Designing a nanobody against a glycine cleavage system repressor

A leucine near the end of the target chain offers a greasy foothold on a strand otherwise rich in charged and polar side chains. It belongs to the glycine cleavage system transcriptional repressor from Halieaceae, and a 113-residue nanobody is modelled against this strand and its neighbours. Every structure and outcome here is a computed prediction, and none has been tested in the lab.

The target sequence is: MQKAIVVSFIAEDRPGIVERLAAVVAEHGGNWEDARLSQLGGKFAGLALVNLPIAAEAALRDAIAGLAEEAIDCTVTDAGEMPAQQGELLTLALVGPDRPGIIHEVTRALRGAGLNLSRLESTVKSAPMSAEPLFHATLEARAPAATDRTTLEQELDRIAEAMGLEIDLLQRD

The starting nanobody is: DVQLVESGGGLVQPGGSLRLSCAASESTISDDDMAWYRQGPGEQRELVAVILHNDEKLYADSVKGRFTISRDNAKNMVYLLMSNLRPEDTAVYYCNRPGENPWGQGTQVTVSS

This is the structural model for those sequences.
């Protein structure tokens, strides 16, 4: 009888982190499925979905916890049921002068409209011509069918004006 | 200063196609997000399509399924292939890096029934 767990981890960026975690998973009969991993800020971190026999769960959890001795900090949770929400996938692209609070204001607007955020990537980089530090972000969210797109767009426009941002609702190809 | 020069606009009938080009002259675009914008008569400039540094492509609702953004890093070019054109696509089209201020002259696209 099988179950799924989610393993989150973070470590100082170095060779072999994924190999170590994958080896522990394989040694306990787990199957590494979906994963989201990234190098950021001198760290390597992410989430992995692992399917495993229930009988192996306790030993796998202990082995994962033991990776702390190798400076790999892990957390294990049971995988939840994935809601069958099939709302429209929307992508926000935003750019503007770097300043505190951008993500907070934008995600507050998304939450107020009932959108479920599934992915966020952001970076600060110097504009090639002005050398000005610009904040860039791409956010993906599912919008329920009843979402009031007009109200959401008006709130995003208000944020864009207040913070000097360009915010666009887009669709992935 | 990076200079971006738009070309390929013209007069086309509804349902027609055009391919716009954006040439970068002074620096490479391979590490940048690049975008096409348009501005219709009496309208504010709006984002039409963006190609991200990792080659992900994003489109405004109004053009999704009809327009395709692409780039050729070896030629330092960005393209917008426009298909099934409609009168509301009439605008001056500009390319730029999102968040950058100097704009080129743009290229006029006119869709006339």
């Amino acid at each position: 009888m099988q179950k799924a767990i989610v393993v989150s981890f973070i470590a100082e960026d170095r060779p072999g982190i994924v190999e170590r975690l994958a080896a522990v998973v394989a040694e306990h009969g787990g199957n590494w499925e979906d994963a989201r991993l990234s190098q950021l800020g001198g760290k390597f971190a992410g989430l992995a979905l692992v399917n495993l026999p229930i009988a192996a769960e306790a030993a796998l959890r202990d082995a994962i916890a033991g990776l702390a001795e190798e400076a790999i900090d892990c957390t294990v949770t049971d995988a939840g049921e994935m809601p069958a929400q099939q709302g429209e996938l929307l992508t926000l692209a935003l750019v503007g002068p770097d300043r505190p609070g951008i993500i907070h204001e934008v995600t507050r607007a998304l939450r107020g409209a009932g959108l479920n955020l599934s992915r966020l990537e952001s970076t600060v980089k110097s504009a090639p011509m002005s050398a000005e530090p610009l904040f860039h972000a791409t956010l993906e969210a599912r919008a329920p069918a009843a979402t009031d797109r007009t109200t959401l767009e008006q709130e995003l426009d208000r944020i864009a004006e207040a913070m000097g941002l360009e915010i666009d609702l887009l669709q992935r190809d | 200063d990076v200079q971006l020069v738009e070309s390929g606009g013209g007069l086309v009938q509804p349902g027609g196609s055009l391919r716009l080009s954006c040439a970068a002259s002074e620096s490479t675009i391979s590490d940048d997000d690049m975008a096409w914008y348009r501005q219709g008569p009496g309208e504010q400039r709006e984002l039409v399509a963006v190609i991200l540094h990792n080659d992900e492509k994003l489109y405004a609702d109004s053009v999704k399924g009809r327009f395709t953004i692409s780039r050729d890093n070896a030629k330092n070019m960005v393209y917008l292939l426009m298909s099934n054109l409609r009168p509301e696509d009439t605008a001056v089209y500009y390319c730029n890096r999102p968040g950058e201020n100097p704009w080129g002259q743009g290229t006029q696209v006119t869709v006339s029934s």

Residues are numbered sequentially along each chain, without an antibody numbering scheme. Each variant is made from, and compared with, the best design so far, called the working design.

Binder P98, in the CDR3 loop, only grazes target V95 and H136. Would P98S disrupt binding? Yes, predicted binding is badly disrupted, and proline stays. The variant cannot be placed on the target with confidence, so there are no new contacts to read. Proline restricts the backbone, and a small, flexible serine may loosen the loop while offering little in return.

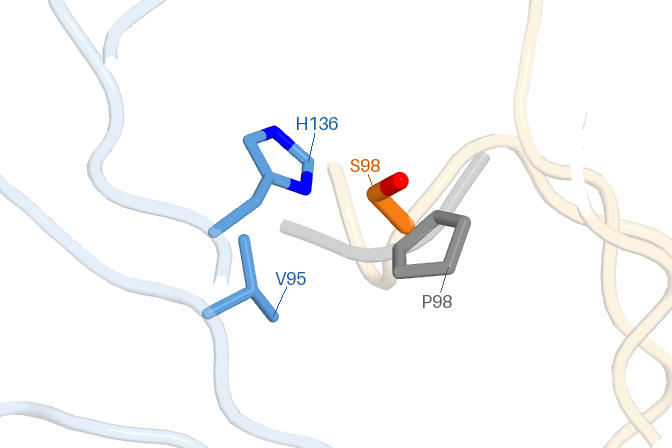
P98S is overlaid on the earlier pose, with the old side chain gray, the new one orange, and target V95 and H136 blue. Dashes in these pictures mark polar contacts in a single prediction; the text follows the consensus of the predictions, so the two can differ.

In CDR2, binder L58 rests against target T91, R172 and L170, the leucine foothold. Is the L58I variant predicted to strengthen or weaken binding? It is predicted to weaken it greatly, and the swap is dropped. No reliable bound arrangement emerges. Isoleucine is as large and greasy as leucine but branches closer to the backbone, which suggests that shape matters here.

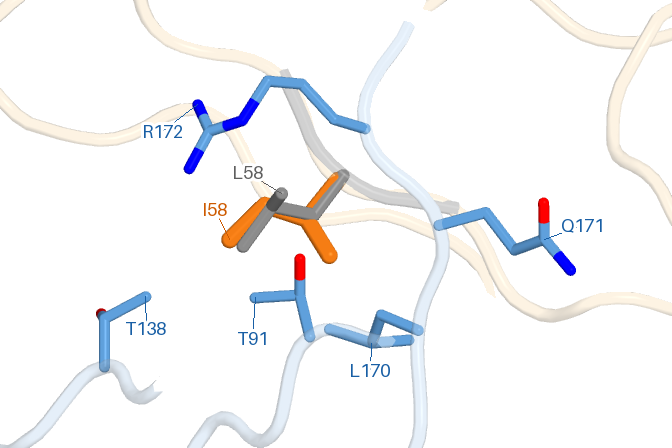
L58I is overlaid on the earlier pose beside target T91, L170 and R172.

Binder G99, in CDR3, lies just within reach of target V95, L134 and E166. Should G99S go into an affinity-maturation round? No, it seems to undermine predicted binding severely. The model finds no convincing placement for this variant. The loop may need a backbone bend that glycine makes easily, or it may lack room for a side chain.

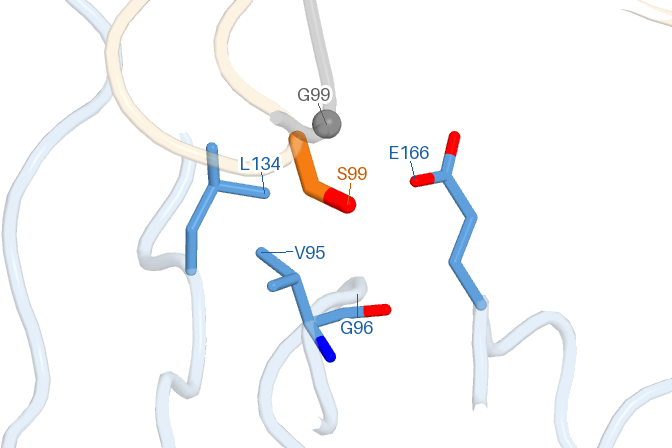
G99S is shown with target V95, G96, L134 and E166.

L58N puts a polar amide where the binder's leucine meets target T91, L170 and R172. What is the verdict on this swap? It is strongly detrimental in the prediction, so leucine remains. The complex is too uncertain to interpret in detail. Asparagine branches at the same point as leucine, but it is probably a poor partner for the hydrocarbon surface around target L170.

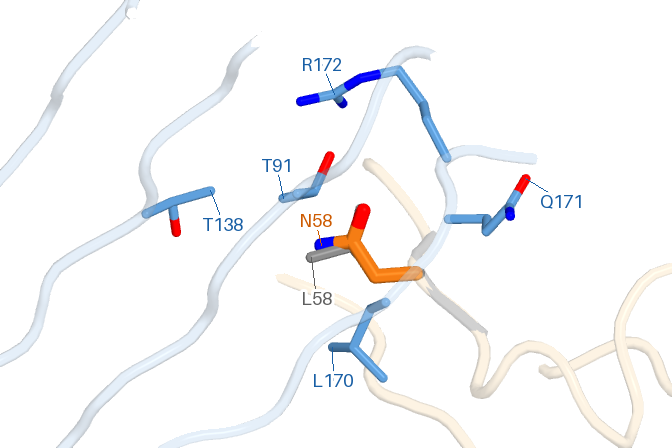
L58N is overlaid on the earlier pose near target T91, L170 and R172.

P98Y puts a large aromatic side chain in place of the binder proline that skims target V95 and H136. What is it likely to do to binding? It is predicted to enhance it, and this variant becomes the working design. The tyrosine lies against target A93, L94, V95, E166 and D168, and it hydrogen bonds to D168 and the backbone of A93. A broad ring with a polar tip suits this mix of greasy and polar groups, and the added contact plausibly outweighs any rigidity lost with proline.

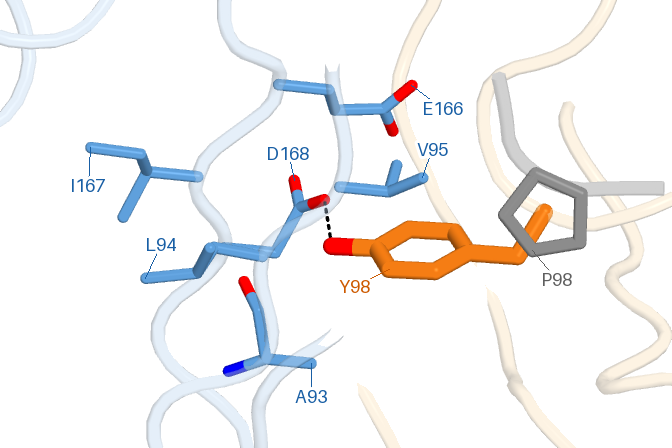
P98Y is shown with target A93, L94, V95, E166, I167 and D168.

Y98G removes the binder side chain that now spans the target strands carrying A93 and D168. Would it disrupt binding? Yes, modelled binding falls sharply, and tyrosine is kept. The variant has no trustworthy position on the target. Like serine, glycine supplies neither the stiffness of proline nor the reach of tyrosine, which may explain both results.

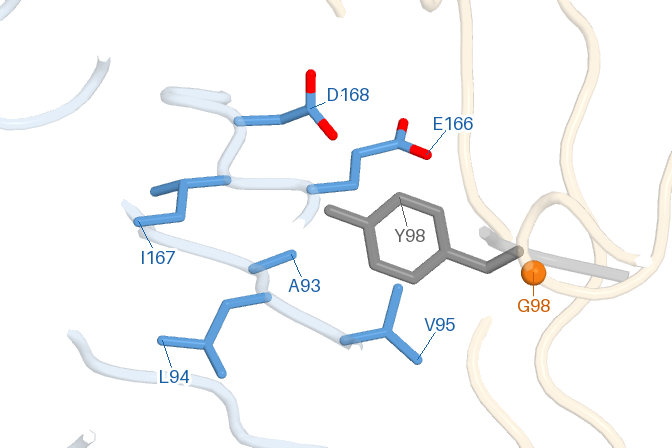
Y98G is overlaid on the earlier pose with target A93 to V95 and E166 to D168.

Binder K57, in CDR2, shares a backbone-to-backbone hydrogen bond with target D173. Is K57D predicted to strengthen or weaken binding? Neither, as predicted binding stays about the same, and the working design keeps lysine. The aspartate makes only glancing contact with target Q171, R172 and D173. Tolerance of a reversed charge suggests that this side chain contributes little.

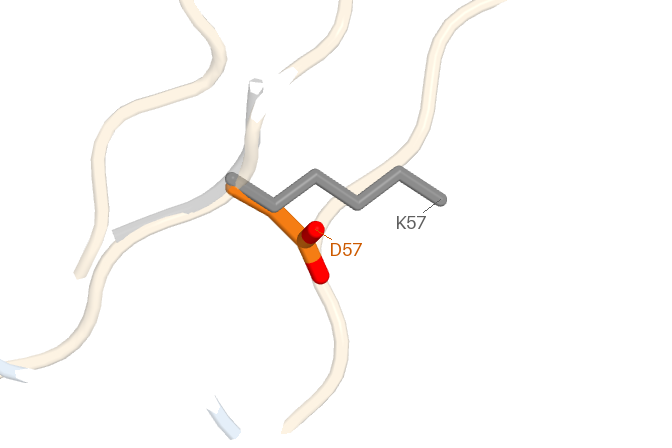
K57D is shown with no target residue near enough to draw.

In CDR1, binder D33 sits at the fringe of target K125 and H136. Should D33N go into an affinity-maturation round? Yes, it seems to boost predicted binding, and it joins P98Y in the working design. N33 hydrogen bonds to target H136. Elsewhere, binder D32 gains a salt bridge to target K125, and binder K57 settles against target D173. Asparagine can donate a hydrogen bond as well as accept one, and removing a charge from a run of aspartates may help the loop sit better.

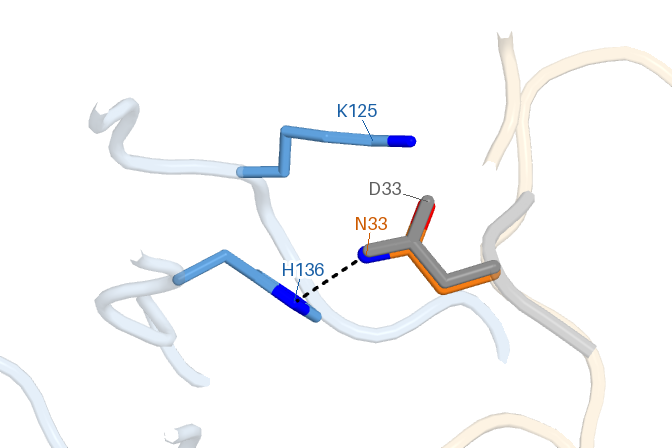
D33N is shown with target K125 and H136.

Binder E100, in CDR3, now leans on target L134. What is the verdict on E100Y? It is neutral in the prediction and is not carried forward. The ring reaches target A127 and P128 as well as L134, while the hydrogen bond from binder N33 to target H136 disappears. Gain and loss may cancel, or both may be minor.

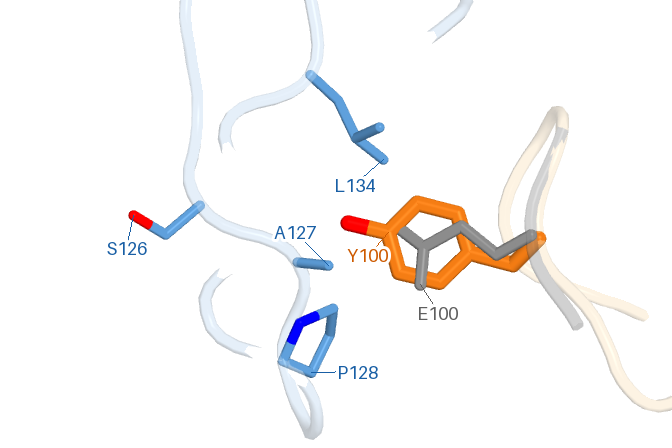
E100Y is shown with target S126, A127, P128 and L134.

Binder E56, in CDR2, forms salt bridges with target R119 and R172 but also lies near the like-charged target E140. What is E56D likely to do to binding? Likely nothing, according to the prediction, so glutamate stays. The shorter aspartate rests against R172 and keeps that salt bridge alone. Less repulsion from E140 may make up for losing R119.

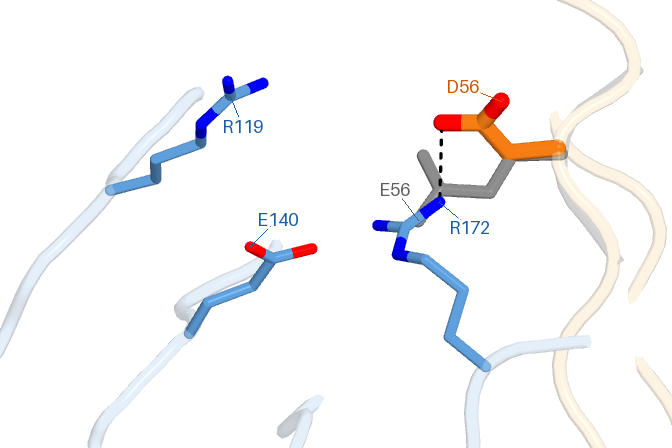
E56D is shown with target R119, E140 and R172.

Next door, binder D55 has no lasting contact with the target. Would D55G disrupt binding? No, predicted binding looks undisturbed, and the working design is unchanged. Glycine makes no steady contact either, although binder N33 again loses its hydrogen bond to target H136. That loss has no apparent cost, so this bond alone may not explain the benefit of D33N.

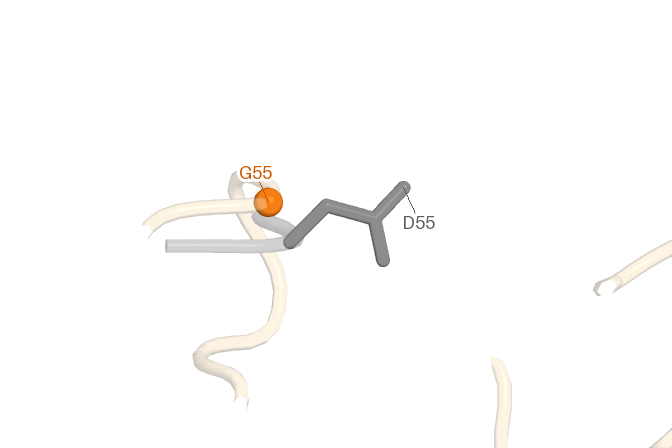
D55G is shown with no target residue close enough to include.

E100V places a small, greasy side chain where the binder's glutamate meets target L134. Is it predicted to strengthen or weaken binding? Neither, since the computed result is about the same, and glutamate is retained. Valine only brushes L134. With acidic, aromatic and aliphatic residues all faring alike, position 100 appears to carry little of the interface.

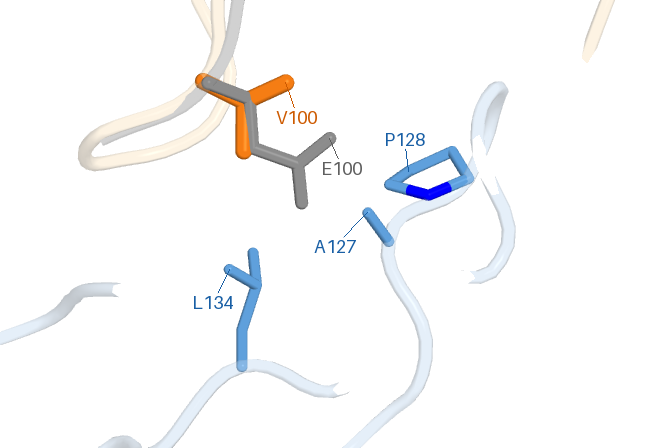
E100V is shown with target A127, P128 and L134.

E56Q removes the binder charge that pairs with target R119 and R172. Should it go into an affinity-maturation round? It is optional, as predicted binding seems unaffected, and the working design keeps E56. Glutamine gives up the salt bridges, lies against R172 and hydrogen bonds to target E140, while binder K57 loses its packing against target D173. Turning a repulsive neighbour into a partner may offset these losses.

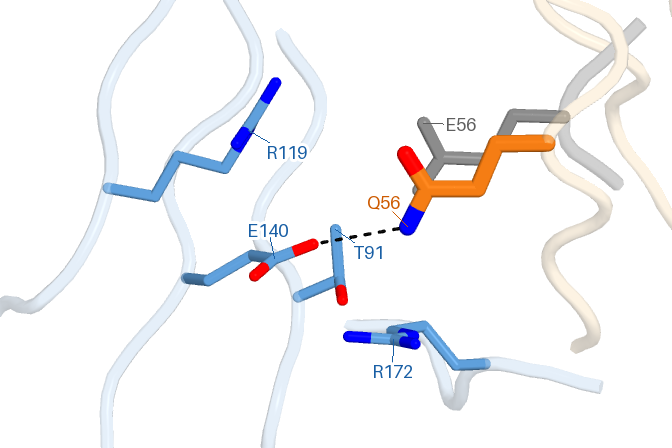
E56Q is shown with target T91, R119, E140 and R172.

In the working design, binder G99 lightly touches target V95 and E166. What is the verdict on G99V? It is predicted to be highly detrimental, and glycine stays. Valine presses against both residues, binder K64 gains a hydrogen bond to target Q171, and binder E100 reaches target P128. However, binder D32, N33 and Y37 lose their polar links to target K125, H136 and E166, respectively. As with serine, a side chain here may distort the loop or shift how the nanobody sits.

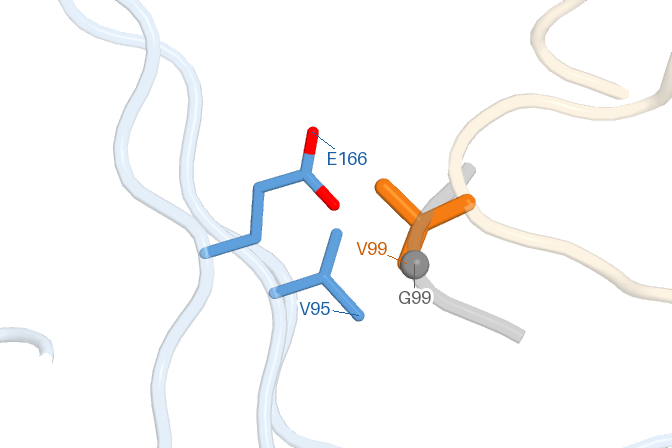
G99V is shown with target V95 and E166.

L58P replaces the binder leucine nestled against target T91, L170 and R172. What is it likely to do to binding? It is expected to diminish it greatly, and the swap is set aside. Proline still touches T91 and L170 but loses R172. Binder V50 gains contact with target L170 and binder H53 hydrogen bonds to target E121, while binder D61 approaches the like-charged target E153. CDR1 also loses its links to target K125 and H136. Such scattered changes suggest that proline alters the backbone and shifts the whole interface.

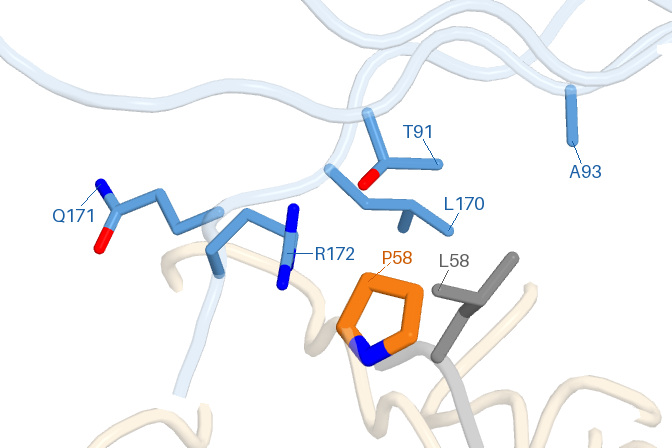
L58P is shown with target T91, A93, L170, Q171 and R172.

The best design overall carries P98Y and D33N. It is predicted to bind better than the starting nanobody, with moderate confidence in the modelled interface.

Its sequence is: DVQLVESGGGLVQPGGSLRLSCAASESTISDDNMAWYRQGPGEQRELVAVILHNDEKLYADSVKGRFTISRDNAKNMVYLLMSNLRPEDTAVYYCNRYGENPWGQGTQVTVSS

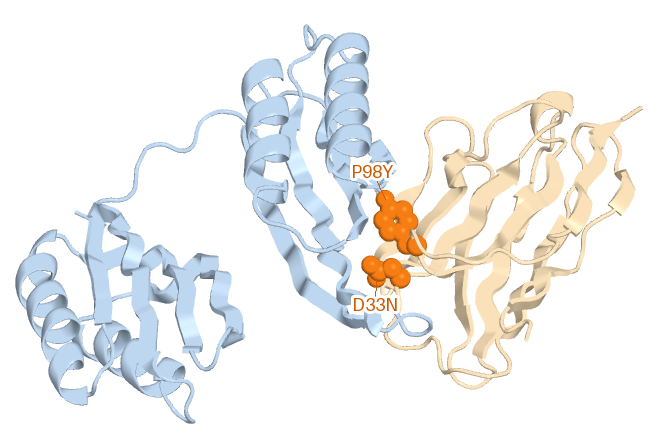
The final complex is shown with the target pale blue, the binder pale orange, and the P98Y and D33N side chains as orange spheres.

On this target, the predictions favor tyrosine at binder position 98, lying across the strands that carry target A93 and D168 and hydrogen bonding to both. They favor glycine beside it at 99, leucine at 58 against target T91, L170 and R172, and asparagine over aspartate at 33, near target K125 and H136. Binder Y37, L47, Y59, D61 and K64 add modelled contacts along the target's final stretch and at R149, though no variant probes them.

Binder positions 55, 56, 57 and 100 tolerate the swaps tried without a predicted gain. The changes to avoid are a small, flexible residue at 98, an added side chain at 99, and a differently branched, polar or backbone-constraining residue at 58. Extra local contact appears to help only when the rest of the interface stays in place.